Side-chain substitutions in a minibinder against a Frankiaceae DUF222 domain-containing protein

Target sequence: MHTNSRPDVETVETLLCKARRHGAGAPELARHRPDLVDLLNPPDGTSPKARALLAERIIRAAIDRLDPPADQAMRTLFGLTADTRRKSVAYRRDEAAYLMSITPGAFRRPHREGSMILDIAFEIVTADCPQR

Starting binder sequence: MSIEEELEEAKRSWRRGYQPANFDRLTEEQREKIREFIREAKREGVPVDKDDVFYYAAYLVAKHGLKGRERQIALDKLAEEVDKIVAEV

Structure prediction before any mutation:
């Protein structure tokens, strides 16, 4: 039986939305989103770098469970590909929209970008992973 | 409850994962509730855009959500109906 330290979907979704700004790569998470790192991998004495790497792996694993092309679009949006690392969120959104064959405006709607991010949050929360 | 409070509750419901499931179409009762939400927001001077109306509509039809393609199809249908209502009102 798990304790009450388990993150909820709303909190995970909120922090994922904020993580779009700089991306979800481990260096970006460690620098800009230690709150998301702590939520996904509570401090346990291991280094912040190691915890950020684990947080990135958790996010990638959740994205990998999405159906194409949503998995590709979300890797792109969160800067988890070589050609999107350190690109602006506007650039990454445009590329994600292209992968979905829709306009950037259509991509930004709650039923597209919003629902895909919520799906990632659900995958994270519902994963039965002891190393979390 | 005020328009702003209803909208915040709808957005909270969305973030908790309550989204349309097995959505085929809005009922006429649901359409009229959405129209009245938009009209009341205009009367009170509360700015609502089509995404705000989408959240409200999703709240009206919310059940335990599907995942994957079936949910995306349901959400696309809902957004299309919402956008038509917003354009008409």
């Amino acid at each position: 039986m798990h304790t009450n330290s388990r993150p909820d979907v709303e909190t995970v979704e909120t922090l994922l939305c904020k993580a779009r700004r700089h991306g979800a790569g481990a260096p970006e998470l460690a620098r800009h989103r230690p709150d998301l790192v702590d939520l996904l991998n509570p401090p346990d004495g291991t280094s912040p770098k190691a915890r950020a790497l684990l947080a990135e792996r958790i996010i990638r694993a959740a994205i990998d469970r999405l159906d194409p092309p949503a998995d590709q679009a979300m890797r792109t949006l969160f800067g988890l590909t070589a050609d999107t690392r350190r690109k602006s969120v506007a650039y990454r959104r445009d590329e994600a929209a292209y992968l979905m064959s829709i306009t950037p405006g259509a991509f930004r709607r709650p039923h597209r970008e919003g629902s895909m991010i919520l799906d990632i949050a659900f995958e994270i929360v519902t994963a039965d992973c002891p190393q979390r | 409850m005020s328009i702003e409070e209803e909208l915040e509750e709808a957005k909270r419901s969305w973030r908790r994962g309550y989204q349309p499931a097995n959505f085929d179409r809005l009922t006429e009762e649901q359409r009229e509730k959405i129209r009245e939400f938009i009209r009341e927001a205009k009367r009170e001077g509360v700015p609502v855009d089509k995404d705000d109306v989408f959240y409200y509509a999703a709240y009206l039809v919310a059940k335990h959500g599907l995942k994957g393609r079936e949910r995306q199809i349901a959400l696309d249908k809902l957004a299309e109906e919402v956008d038509k209502i917003v354009a008409e009102v």

All structures and outcomes described here were predicted by computation, and none was measured.

1. The first mutant changed G to I at position 17 and R to Q at position 71 of the binder. G17, in a loop, had grazed target F122, while R71, on helix 4, had formed a salt bridge with target D119 and a hydrogen bond to the backbone of target S115. The mutant ranked worse than the starting design and could not be placed reliably on the target. Losing the positive charge or crowding the loop may have been responsible.

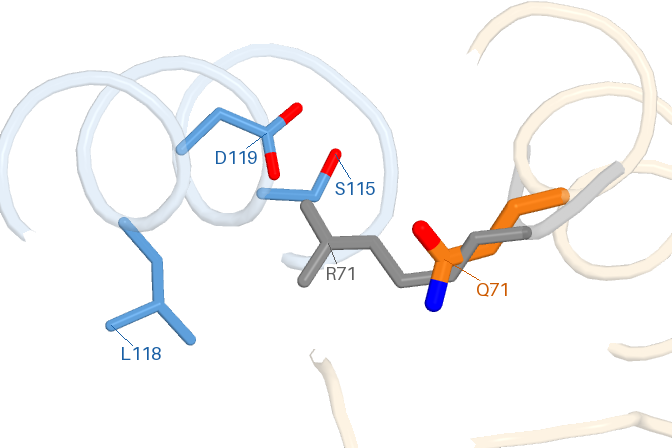
R to Q at position 71 is shown with target S115, L118 and D119, the old side chain in gray, the new one in orange and the target in blue. Dashes in these pictures mark polar contacts in a single prediction; the text counts only contacts that most of the models share.

2. The starting design next received A to G at position 62 and K to E at position 63, loop sites without stable contact with the target. Predicted affinity increased, making this the best design so far. Neither new residue engaged the target, and binder R15 stopped resting against target E13, so the contacts did not explain the gain.

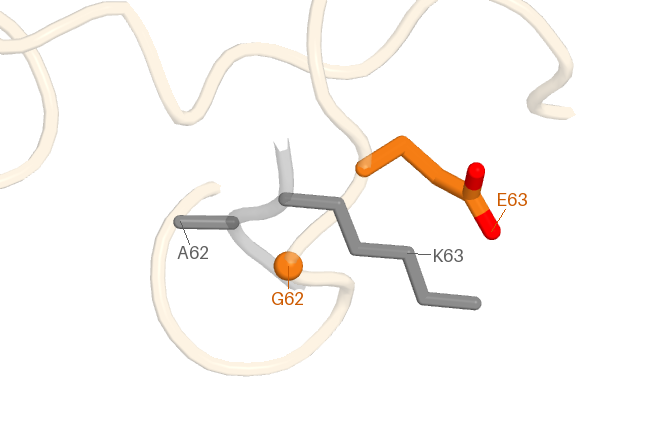
A to G at position 62 and K to E at position 63 are shown, with no target residue near enough to draw.

3. This mutant changed D to S at positions 76 and 83 on helix 4. The aspartates had formed salt bridges with target R112 and R109, respectively. It ranked far worse than the best design so far, and its binding mode was uncertain. Short, neutral serines probably could not replace carboxylates opposite these arginines.

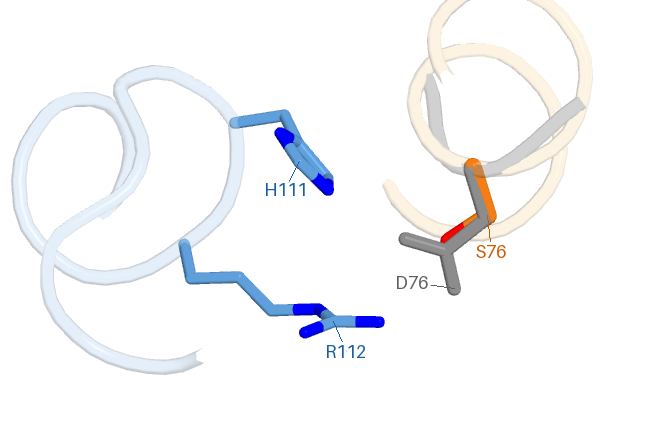
D to S at position 76 is overlaid on the earlier design's pose, beside target H111 and R112.

4. F to S at position 54, on helix 3, was paired with L to V at position 75, on helix 4. F54 had lain against target P110 and H111, and L75 against that same histidine. Predicted affinity decreased sharply. No dependable complex emerged, perhaps because the smaller side chains left these two target rings poorly covered.

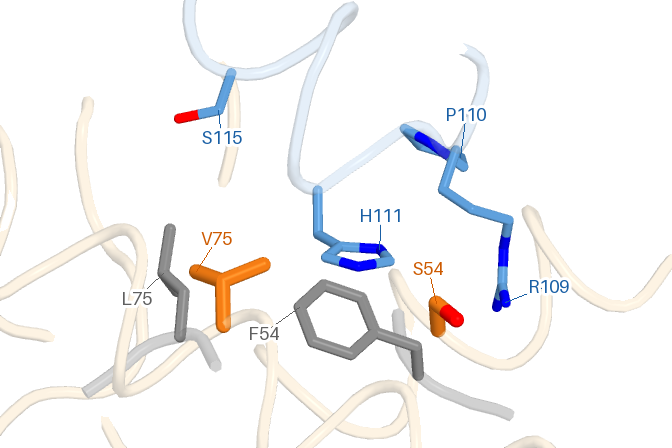
F to S at position 54 and L to V at position 75 appear with target R109, P110, H111 and S115.

5. The next substitutions were Y to Q at position 55 and D to E at position 83. Y55, on helix 3, had rested on target P110, and D83 had paired with target R109. The modelled interaction became much weaker, with no clear placement. Aromatic rings pack well against proline, so losing tyrosine was a plausible cause, although the longer glutamate might also have misaligned the salt bridge.

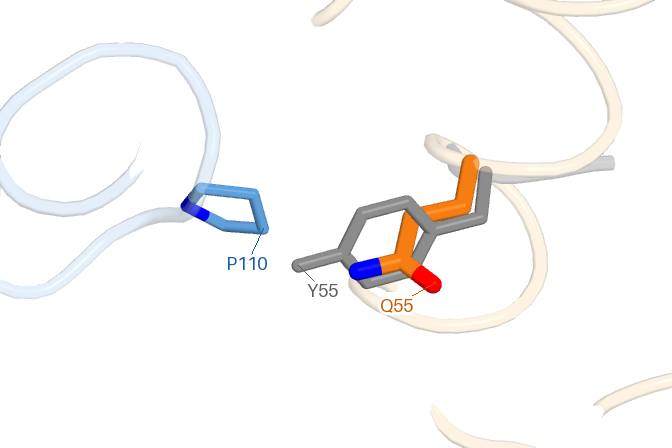
Y to Q at position 55 is superimposed on the earlier pose, next to target P110.

6. This mutant combined R to E at position 15 with D to M at position 51. R15, on helix 1, had touched target E10, while D51, on helix 3, had formed a salt bridge with target R109 and contacted P110. The pair was expected to hurt greatly. The new contacts were uncertain, but an acid facing target E10 and the loss of a partner for R109 were both likely penalties.

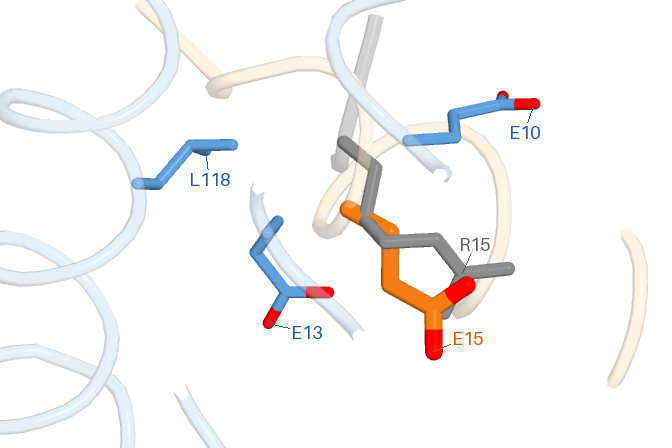
R to E at position 15 is drawn in the earlier pose with target E10, E13 and L118.

7. Y to L at position 18 and L to E at position 66, both in binder loops, accompanied E to D at position 70 on helix 4. None of the old residues had touched the target consistently. The mutant ranked better and became the best design so far. The replacements made no lasting contacts either, leaving the improvement unexplained.

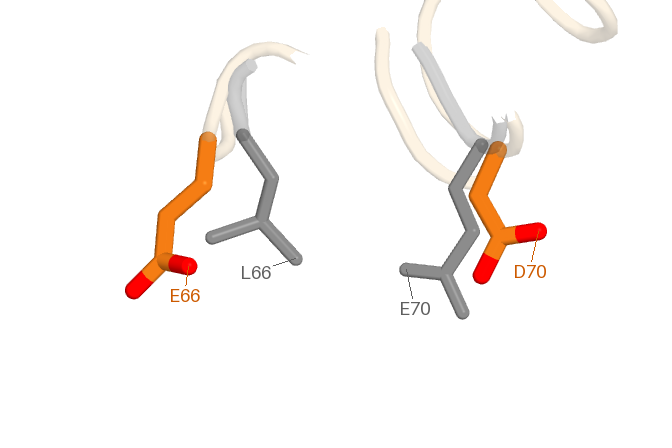
L to E at position 66 and E to D at position 70 appear with no target residue in drawing range.

8. Helix 4 received R to P at position 71 and A to G at position 79. R71 had paired with target D119, and A79 had sat against target H111. The result was expected to be a much weaker binder, and its position on the target was unresolved. Besides removing those side-chain contacts, proline and glycine may have destabilized the helix.

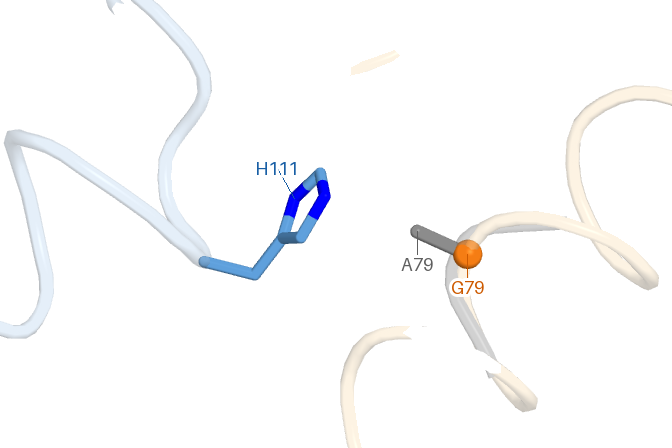
A to G at position 79 is overlaid on the earlier pose, beside target H111.

9. This mutant carried Q to I at position 19 and E to D at position 80. Q19, in a loop, had brushed target S115 and L118, whereas E80, on helix 4, had no regular partner. Predicted affinity increased greatly, and both substitutions were kept in the best design so far. I19 touched only target L118, lightly, and binder K67 gained contact with target L66. A nonpolar residue may have suited the neighboring leucine, but these small differences hardly explained so large a gain, and neither substitution was tried alone.

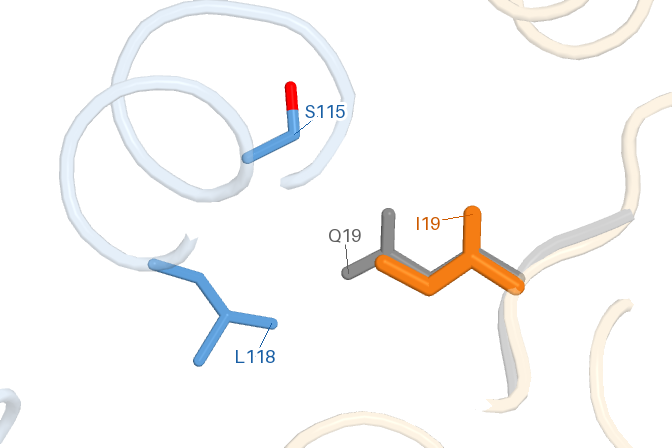
Q to I at position 19 is shown with target S115 and L118.

10. F to S at position 54 was combined with Y to M at position 55 and A to N at position 79. Between them, the old residues had covered target P110 and H111. The mutant ranked far worse and yielded no trustworthy arrangement. As in mutants 4 and 5, lost aromatic packing was a likely cause, and the larger, polar asparagine may have fitted poorly beside the histidine.

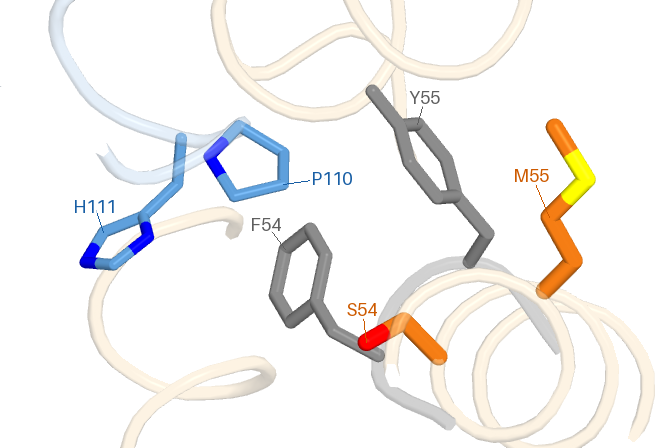
Y to M at position 55 and F to S at position 54 are set in the earlier pose with target P110 and H111.

11. Next came D to F at position 51 and K to R at position 67. D51 had paired with target R109 and touched P110. K67, in a loop, had lain along target L66, D119 and E123, forming a salt bridge with the last. The modelled interaction weakened greatly, and the geometry was uncertain. Since arginine preserved the charge at 67, replacing the acid at 51 with a bulky ring seemed the likelier cause, though this was not isolated.

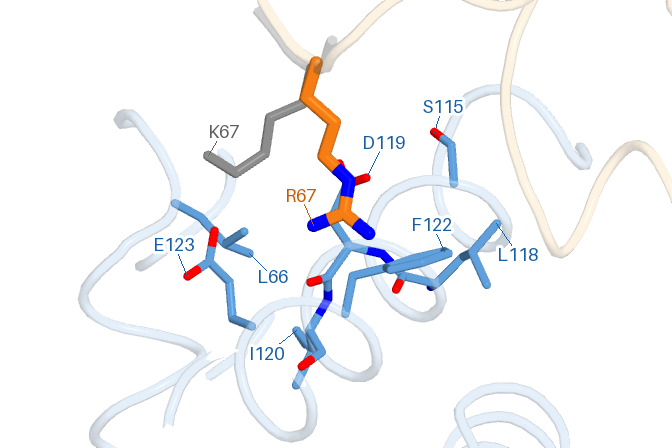
K to R at position 67 is superimposed on the earlier pose, among target residues including L66, D119, F122 and E123.

12. R to Y at position 71 was joined by D to E at position 83. The old residues had formed salt bridges with target D119 and R109, respectively. Predicted affinity fell steeply, and no reliable complex was obtained. Tyrosine could not supply arginine's charge, and glutamate's extra length may again have been a poor fit.

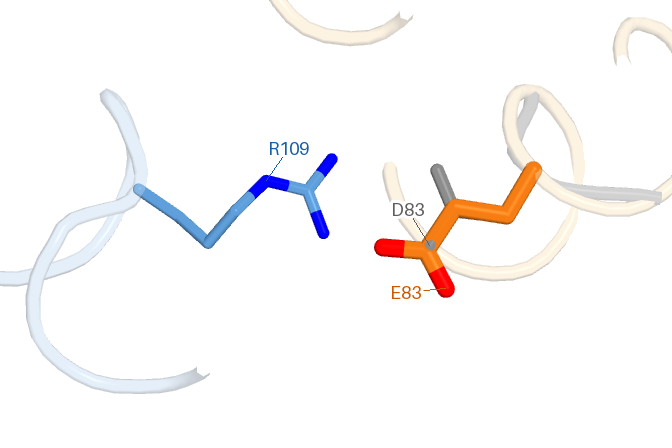
D to E at position 83 is drawn in the earlier pose beside target R109.

13. This mutant changed I to A at position 19, K to H at position 50 and Q to G at position 72. I19 had grazed target L118, K50 on helix 3 had leaned on target R109, and Q72 on helix 4 had hydrogen-bonded to the backbone of target H111. It ranked far worse, with no settled binding mode. Glycine would remove that hydrogen bond and might loosen the helix, but lost packing at the other sites could also have mattered.

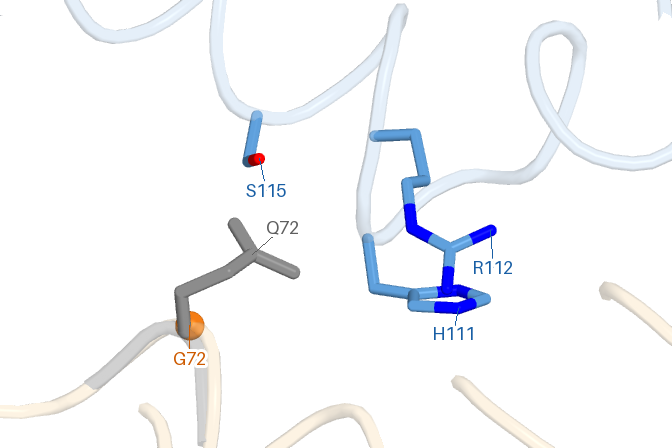
Q to G at position 72 is overlaid on the earlier pose with target H111, R112 and S115.

14. R to I at position 71 and D to A at position 76 replaced the salt-bridge partners of target D119 and R112. Together they were expected to hurt severely. The mutant could not be positioned with confidence, plausibly because nonpolar side chains left both target charges unpaired.

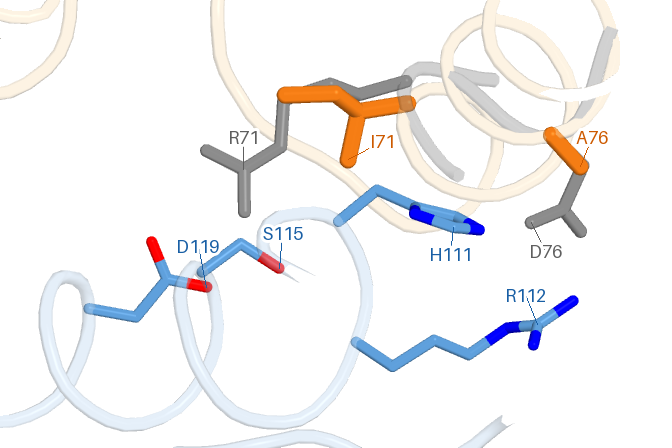
R to I at position 71 and D to A at position 76 are set in the earlier pose with target H111, R112, S115 and D119.

15. K to R at position 67 was now paired with D to A at position 76. K67 had contacted target L66, D119 and E123, and D76 had paired with target R112. The modelled interaction became far weaker. R67 kept the salt bridge to target E123 and the contact with D119, but exchanged target L66 for F122. A76 only skimmed target H111 and R112, and binder Q72 lost its hydrogen bond to the H111 backbone. The missing salt bridge at 76 was the likeliest cause, consistent with mutants 3 and 14, although R67 could have contributed.

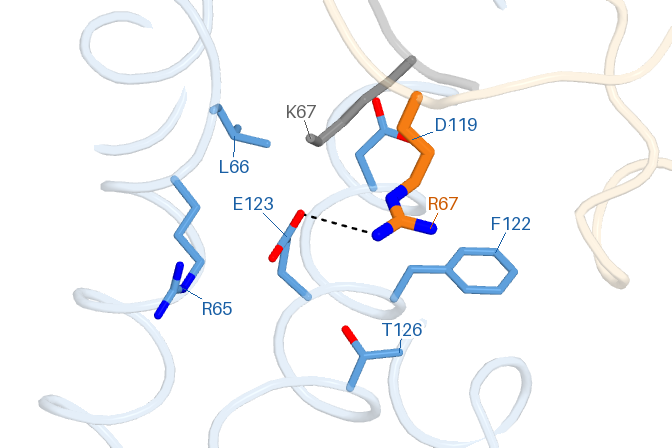
K to R at position 67 appears with target R65, L66, D119, F122, E123 and T126.

16. The substitutions here were F to W at position 54, Q to T at position 72 and D to L at position 76. F54 had covered target P110 and H111, Q72 had bonded to the H111 backbone, and D76 had paired with target R112. This was expected to be a far weaker binder, and its contacts could not be assigned. Tryptophan may have been too large and threonine too short, while leucine offered no charge.

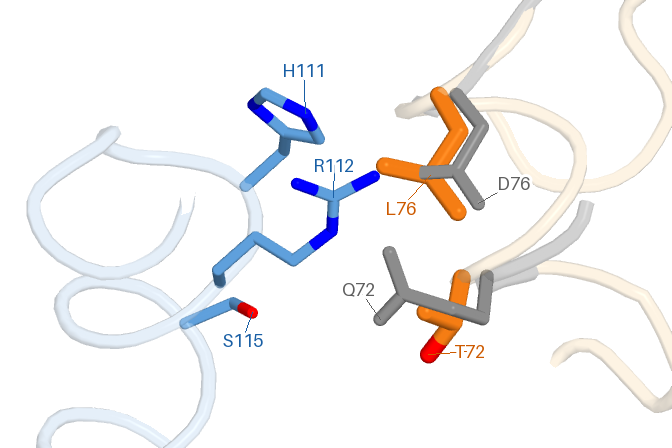
Q to T at position 72 and D to L at position 76 are superimposed on the earlier pose with target H111, R112 and S115.

17. K to P at position 50 came with V to I at position 86. K50 had rested against target R109 despite their like charges, and V86, on helix 4, had made no persistent contact. Predicted affinity decreased greatly. Neither new residue engaged the target, and binder R15 lost a salt bridge with target E13. Any relief from repulsion was apparently outweighed, perhaps by lost packing or by proline disturbing helix 3 beside binder D51.

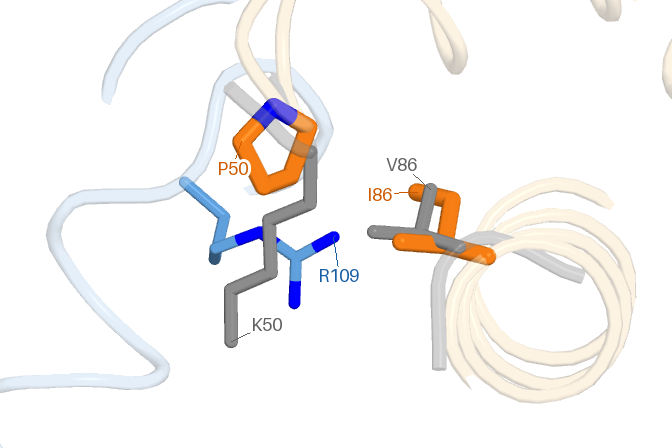
K to P at position 50 and V to I at position 86 are shown with target R109.

The best design overall was mutant 9, which also carried the substitutions of mutants 2 and 7. It ranked far better than the starting design, and its interface was predicted with confidence.

Final binder sequence: MSIEEELEEAKRSWRRGLIPANFDRLTEEQREKIREFIREAKREGVPVDKDDVFYYAAYLVGEHGEKGRDRQIALDKLADEVDKIVAEV

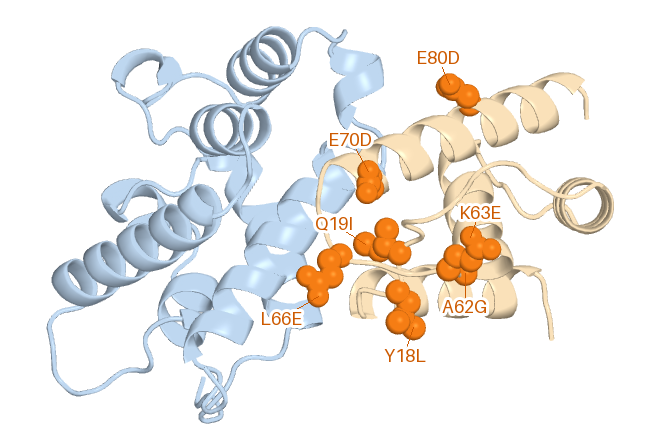
The final complex is shown with the target in pale blue, the binder in pale orange and the side chains that differ from the start as orange spheres.

The predictions favored a binder that surrounded the target loop from R109 to R112 with matching chemistry. Short acids at binder positions 51 and 83 paired with target R109, and another at 76 paired with R112. The binder's aromatic F54 and Y55, aliphatic L75 and small A79 covered target P110 and H111, while its Q72 supplied a hydrogen bond to the loop's backbone and its K50 lay against R109.

On the target's helices, the favored design met acids with positive charges: binder R15 with target E13, K67 with E123, and R71 with D119. Binder W14 added a large ring against target S115. Because substitutions always came in groups, each position's preference remained an inference.

The predictions disfavored mutants that neutralized or reversed these charges, shrank the nonpolar patch, or put proline or glycine at contacting helix positions. They favored keeping the main contacts intact and varying the residues around them, mostly in loops, that touched the target lightly or not at all.